# A nanobody against the helical face of an ABM domain protein

The target, a bacterial ABM domain-containing protein: MFTVLATLKLQPGKEEEAEAVLQELAARVEAEEPGTLAYIFHRVQNEPTRIVVFEVYRDEGAFDAHRRGVLREFLGRLGPLLDSGSTKIEVLERIAGFQRS

The starting nanobody: EVQLVESGGGLVQAGGSLRLSCAASGFISSKRSETWYRQAPGKEREWVAAIYNSGATYYADSVKGRFTISRDNSKNTVYLQMNSLKPEDTAVYYCNVFELLTGGRGRTYWGQGTQVTVSS

The predicted pose of the binder on its target:
């Protein structure tokens, strides 16, 4: 398991458009990346420009495939919609927990 | 169920024009966006143009000013007008439709592709 937490900041005034593109991205990842086990976008409550993404990959190779594959195809579409300098990526190590099916 | 069929590809001289069409069969909700991609031999697939549910359009830098995406909802069809074609535009062109569903989920559909060949 290779777990990533990403924090994105949307350009103010472009939230609806950005979220539509992110919804499309999620659908494409689900359809095309069997090595991506979870890919879930969250809007932070009361912070309309802050998106937090929870990502789980089979391994680091699957994360690399995501970056070179579907994500790469969306970078040109996302660039104008995000504050590109504010993206934060954290690789996480699981210490405890469960996920119900 | 839903199928997308591209048409309008072919062989054209540099500087020429082509118009691609992508017709959808079956029902797709009104909350949708359409996108064109292309893939040249030996290269990775790349995004070309998108038209969103709002009607807003966006283009890759390599095609801005030369290509125009448009939609006719009454015909369930999206178009790509390609002007001032260059040899580097040679590729298989694919349409993609994204359908937004309830609950934050969505569906995507791909066409089979149409070949565009631009001779120098």
């Amino acid at each position: 398991m290779f777990t990533v937490l990403a924090t994105l900041k949307l350009q103010p005034g472009k939230e609806e458009e950005a979220e539509a593109v992110l919804q499309e991205l999620a659908a494409r990842v689900e359809a095309e990346e069997p090595g991506t086990l979870a890919y879930i976008f969250h809007r932070v409550q009361n912070e309309p420009t802050r998106i937090v993404v929870f990502e789980v990959y089979r391994d680091e190779g699957a994360f690399d495939a995501h970056r070179r594959g579907v994500l790469r195809e969306f970078l040109g579409r996302l660039g104008p919609l995000l504050d590109s300098g504010s993206t934060k990526i954290e690789v996480l190590e699981r210490i405890a927990g469960f996920q119900r099916s | 169920e839903v199928q997308l069929v591209e048409s309008g590809g072919g062989l054209v001289q540099a500087g020429g024009s082509l118009r691609l069409s992508c017709a959808a069969s079956g029902f797709i909700s009104s909350k949708r966006s359409e996108t064109w991609y292309r893939q040249a031999p030996g290269k990775e697939r790349e995004w070309v143009a998108a038209i969103y549910n709002s009607g807003a359009t966006y283009y890759a830098d390599s095609v801005k000013g030369r290509f125009t995406i448009s939609r006719d909802n009454s015909k369930n069809t999206v178009y790509l007008q390609m002007n001032s074609l260059k040899p580097e535009d040679t590729a298989v062109y694919y349409c993609n439709v994204f359908e937004l569903l309830t609950g934050g989920r969505g569906r995507t559909y791909w066409g089979q592709g149409t070949q565009v060949t631009v001779s120098s």

The site lay across two helical stretches of the target, Glu17 to Glu32 and Arg72 to Leu81. It was rich in glutamate and arginine, with small nonpolar patches at Ala20, Val21 and Ala27. The nanobody covered it with its CDRs and framework. Numbering is sequential along each chain and follows no antibody scheme.

All structures and binding effects here were computed, not measured. Each mutant was made from, and compared with, the best design up to that point, called the reference.

## The CDR2 tyrosines and the CDR3 patch

The first mutant was Y52R+F98V+R105D. In CDR2, Tyr52 had rested on target Glu17 and Val21 and hydrogen-bonded to Arg77. In CDR3, Phe98 had covered target Gln23, Glu24 and Ala27, while Arg105 had paired with target Glu30. Against the reference, predicted binding was judged far worse. No reliable pose emerged, but repulsion was a plausible cause, with arginine placed near target Arg77 and aspartate near Glu30.

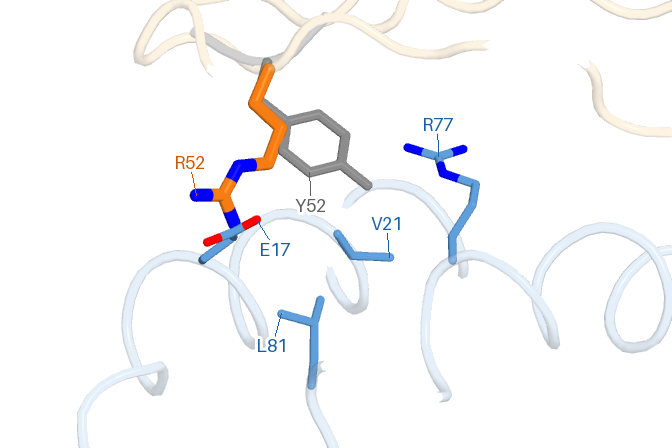
Y52R is laid onto the reference pose near target Glu17, Val21 and Arg77, with the old side chain gray, the new one orange and target residues blue. Here and below, any dashes link polar atoms that lie close in one sampled model; only those that persist from model to model count as bonds in the text.

Y52W+N96S+R105F changed Tyr52 and Arg105 again, along with Asn96, which had only grazed target Glu24 and Arg28. It made predicted binding weaker. Trp52 touched target Glu17 but missed Val21 and Arg77, and neither Ser96 nor Phe105 found a steady partner. New contacts elsewhere apparently did not make up for losses that included the tyrosine's hydrogen bond and the arginine's salt bridge.

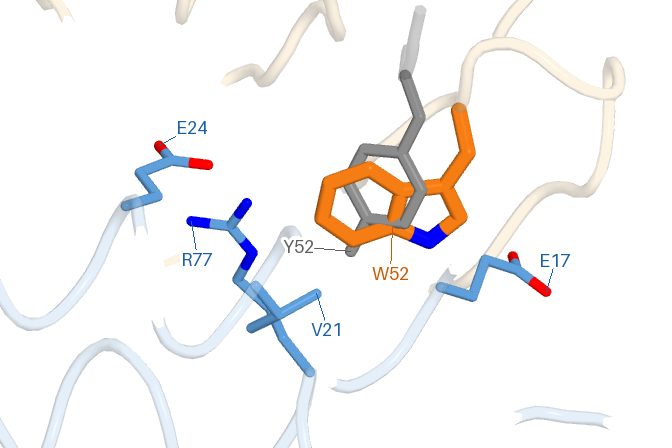
Y52W is shown with target Glu17, Val21 and Arg77.

F98R+R105Y+T108A replaced the ring over target Glu24, the bridge to Glu30, and a threonine lying against target Ala27 and Arg28. The model said this greatly weakened the interface. It could not place the binder convincingly, perhaps because so much of CDR3's packing and charge pairing changed at once.

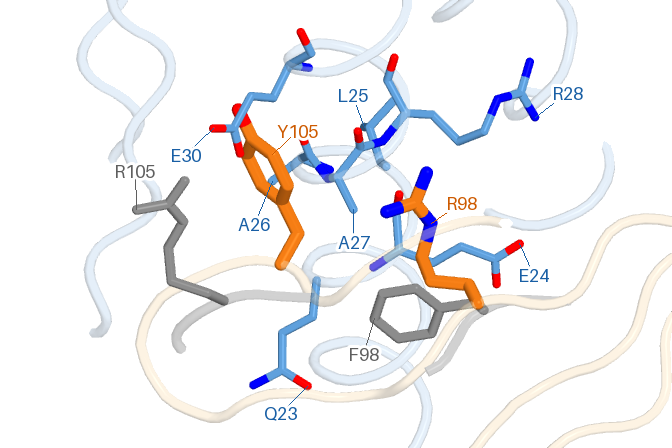
F98R and R105Y are laid onto the reference pose along target Gln23, Glu24, Ala27 and Glu30.

Y52H+Y58F altered both CDR2 tyrosines, which had hydrogen-bonded to target Arg77 and Glu17, respectively. What it did, basically, was sharply reduce predicted binding. The pose became uncertain although both positions kept a ring, suggesting that one or both hydroxyls mattered.

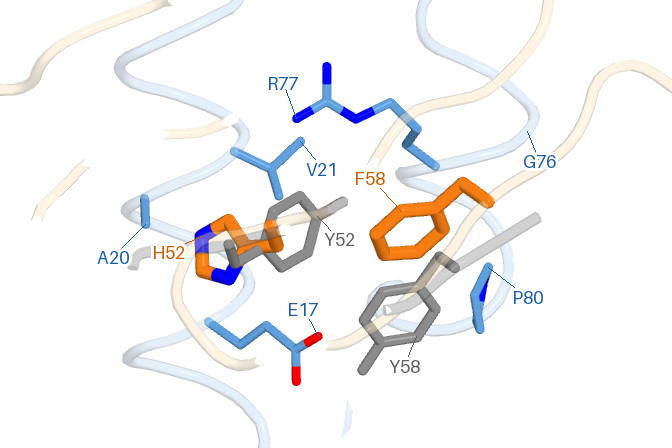
Y52H and Y58F are shown near target Glu17, Val21 and Arg77.

In A50G+Y58W+G106N, the main contact involved was Tyr58's with target Glu17. Ala50 had merely brushed target Arg77, and Gly106 target Ala27. The edits left the nanobody a much weaker predicted binder, without a dependable pose. The indole may have fitted poorly, or adding one glycine and removing another may have disturbed the backbone.

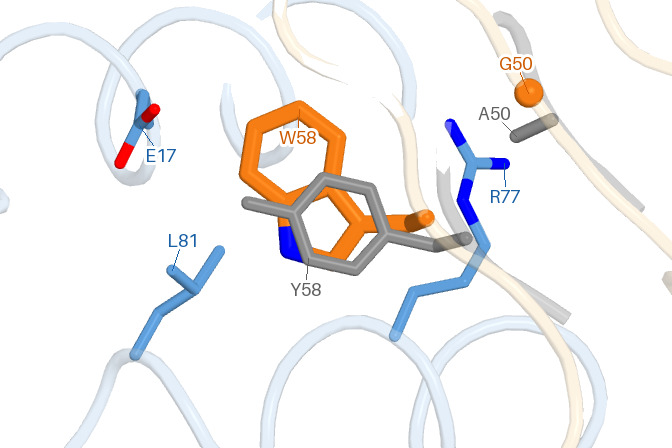
Y58W and A50G are shown with target Glu17, Arg77 and Leu81.

Y58W+F98A changed the rings resting on target Glu17 and on the Gln23, Glu24 and Ala27 patch. Its computed binding was judged far worse than the reference's. There was no trustworthy pose to inspect, though alanine could hardly have covered the same surface as phenylalanine.

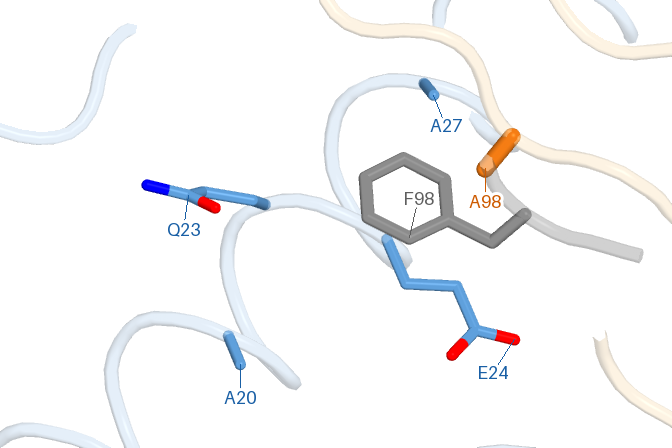
F98A is shown against target Gln23, Glu24 and Ala27.

N53D+F98L+T108S put a charge on position 53, which had no steady partner, and trimmed two side chains lying on target Ala27. It made predicted binding much weaker, and the placement was unresolved. Thinner CDR3 packing could have been responsible, as could an extra acid near a glutamate-rich helix.

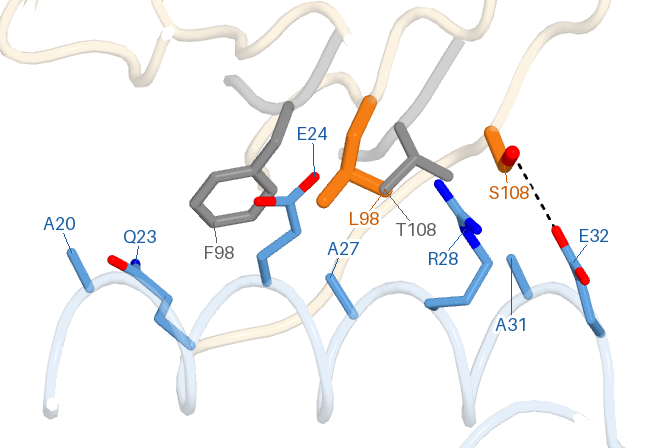
F98L and T108S are shown with target Gln23, Glu24, Ala27 and Arg28.

## CDR1 and CDR2 around target Glu17, Glu24 and Arg77

Next came S33N+A56F+Y58Q. Ser33 had hydrogen-bonded to target Glu24 and Tyr58 to target Glu17, while Ala56 had made no lasting contact. The model said the edits strengthened the interface, and this mutant became the reference.

Asn33 kept the bond to target Glu24, and Phe56 took over the packing on target Glu17. Gln58 lay against target Arg77 and hydrogen-bonded to its backbone. Ser54 gained a bond to target Glu17, although Arg105's salt bridge dropped out. CDR2 probably gripped the two helices more fully, but no single edit could be given the credit.

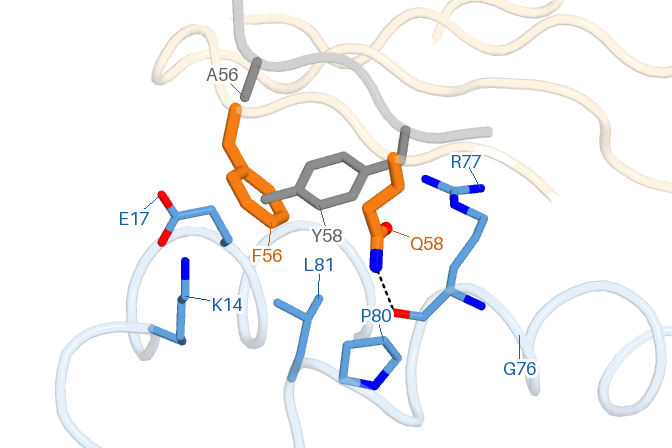
Y58Q and A56F are shown with target Glu17, Arg77 and Leu81.

N33Y+Y52V enlarged the partner of target Glu24 and shortened the tyrosine that reached target Val21 and Arg77. Its effect was essentially to cut predicted binding severely. No pose was credible. Valine could not supply the tyrosine's hydrogen bond, and a ring at 33 may have crowded the helix.

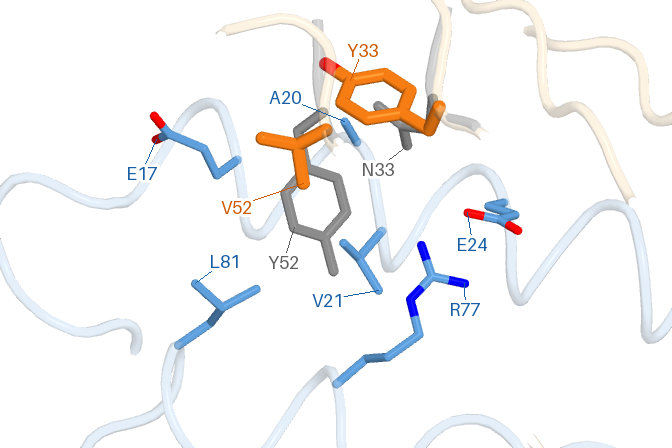
N33Y and Y52V are shown near target Val21, Glu24 and Arg77.

Q58E+L100M changed the glutamine bonded to the backbone of target Arg77 and the leucine now resting on target Ala20. It left the nanobody about as good a predicted binder, and the reference stayed. Met100 preserved the leucine's contact. Glu58 still lay against target Arg77 but lost the backbone bond, a loss that charge attraction may have offset.

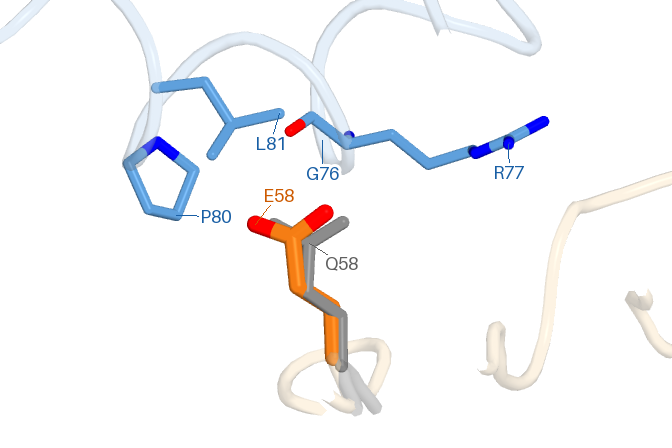
Q58E is shown beside target Gly76, Arg77 and Pro80.

## Along the target helix from Gln23 to Arg28

L100K+T108V replaced that same leucine on target Ala20, plus Thr108, by then only skimming target Ala27 and Arg28. Compared with the reference, its predicted binding was judged better, and both edits were carried forward.

Lys100 leaned on target Gln23 without forming a salt bridge, and Val108 settled onto target Ala27 and Arg28. Hydrogen bonds appeared from Asn33 to the target's Ala20 backbone, Thr35 to target Glu24, and Trp110 to target Glu32. Valine has a methyl where threonine has a hydroxyl, which likely suited alanine and the aliphatic stem of arginine. The lysine may also have helped near this acidic helix.

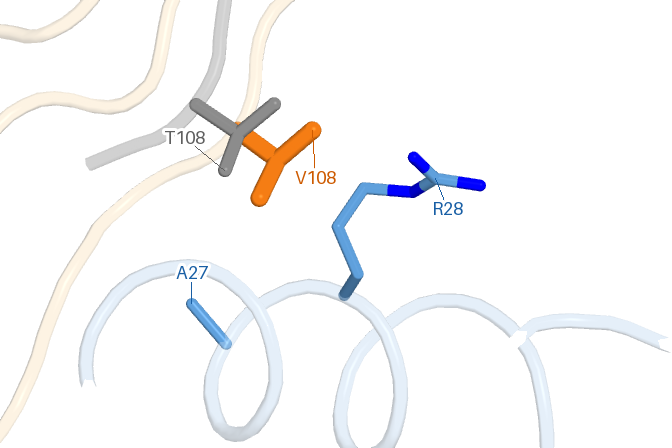
T108V is shown against target Ala27 and Arg28.

T35H+V108W enlarged the threonine bonded to target Glu24 and the valine on target Ala27 and Arg28. It made modelled binding weaker. His35 kept the bond, but Trp108 lay on target Glu24 and Arg28, leaving Ala27, and Asn33 lost its hold on the target backbone. The added bulk probably shifted a close fit.

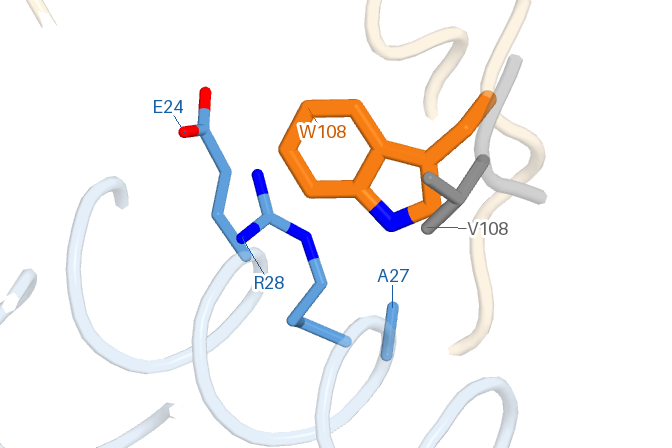
V108W is shown with target Glu24, Ala27 and Arg28.

T35N+Q58S+F98W changed the hydrogen-bond partners of target Glu24 and the Arg77 backbone, together with the ring spanning target Gln23, Glu24 and Ala27. According to the model, it weakened the interface. Asn35 bonded to both target Glu24 and Arg77, but Ser58 had no steady contact and Trp98 missed target Ala27. Serine was probably too short, and the larger ring seemingly a poorer match.

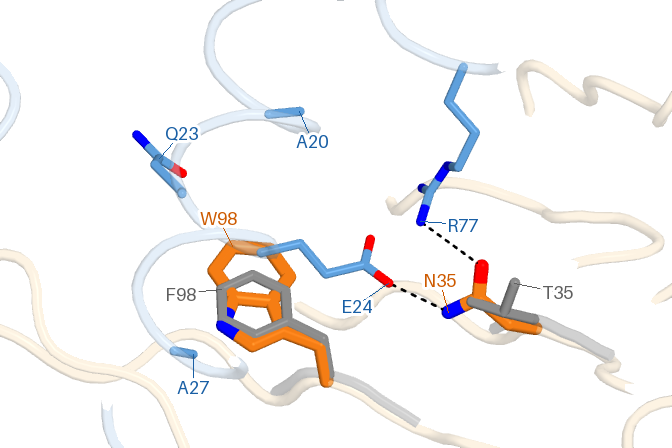
F98W and T35N are shown with target Gln23, Glu24, Ala27 and Arg77.

Y52D+F98H+G106Y altered that ring again, the tyrosine on target Val21 and Arg77, and the glycine at the edge of target Ala27. What it did was lower predicted binding drastically, leaving no reliable pose. Two packing residues had become more polar, and there may have been no room for tyrosine at 106.

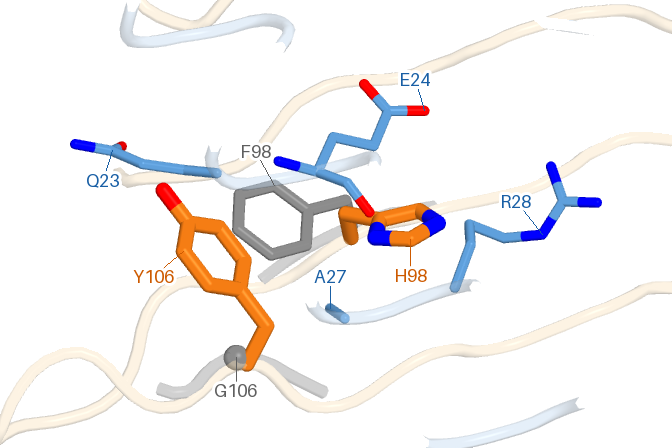
F98H and G106Y are laid onto the reference pose near target Gln23, Glu24, Ala27 and Arg28.

## The polar network around target Arg77

N33D+Q58S+R105Q replaced the amide bonded to target Ala20 and Glu24, the amide on target Arg77, and Arg105, which in this reference again paired with target Glu30. It left a far weaker predicted binder. The nanobody adopted a different pose, with Asp33 forming a salt bridge to target Arg67. An acid facing target Glu24, together with the lost positive charge, plausibly disfavored the original site.

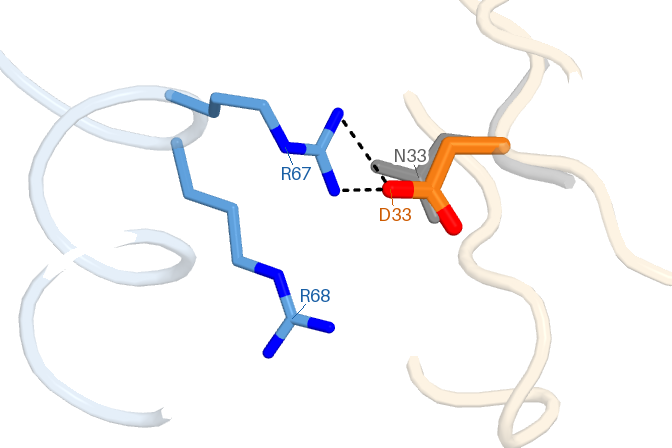
N33D is shown near target Arg67 and Arg68, with the old binder laid onto the new pose.

A50S+Y52R changed the alanine just touching target Arg77 and the tyrosine engaging target Val21 and Arg77. Its predicted binding was judged far worse than the reference's. Ser50 gained a hydrogen bond to target Arg77, but Arg52 only grazed target Ala20 and Val21, and binder Asn33, Thr35 and Tyr37 each lost a bond. Arginine likely both packed poorly and repelled target Arg77, though the serine's share was not isolated.

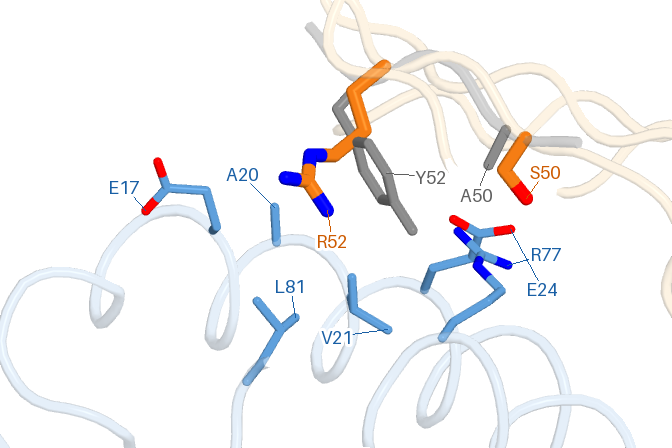
Y52R and A50S are shown with target Ala20, Val21 and Arg77.

## The whole interface

The best design carried S33N+A56F+Y58Q+L100K+T108V and was predicted to bind far better than the start, with a confidently modelled interface.

Its sequence: EVQLVESGGGLVQAGGSLRLSCAASGFISSKRNETWYRQAPGKEREWVAAIYNSGFTQYADSVKGRFTISRDNSKNTVYLQMNSLKPEDTAVYYCNVFEKLTGGRGRVYWGQGTQVTVSS

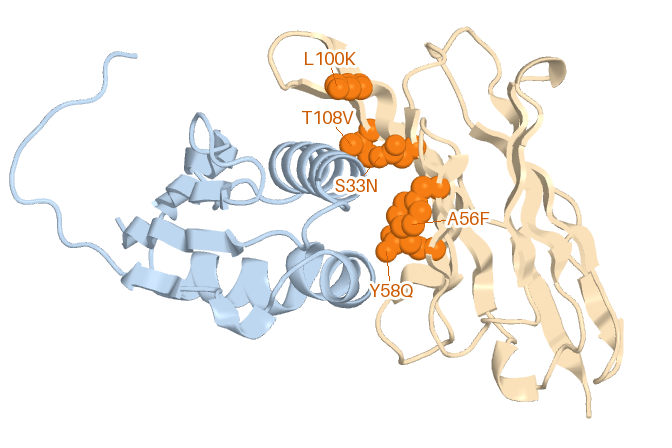
The final complex is shown with the target pale blue, the binder pale orange and side chains that differ from the start as orange spheres.

The predictions favored neutral hydrogen-bonding side chains at binder positions 33 and 35, facing target Glu24, and one at 58 long enough to reach target Arg77, either glutamine or glutamate. For packing, they favored Phe56 on target Glu17 and Leu81, Lys100 on target Gln23, and a compact Val108 on target Ala27 and Arg28.

They also favored keeping Tyr52 on target Val21 and Arg77, Phe98 across target Gln23, Glu24 and Ala27, and Arg105 near target Glu30. Every mutant that replaced one of these fared worse, though always with other edits alongside. The binder's framework residues Tyr37, Glu44, Arg45, Trp47 and Trp110 held target Arg28, Glu32 and the Arg72 to Arg77 stretch, and were never varied.

The predictions argued against combinations that put bulky rings at 33, 35 or 108, shortened 58 to serine, or set like charges opposite target Glu24, Glu30 or Arg77.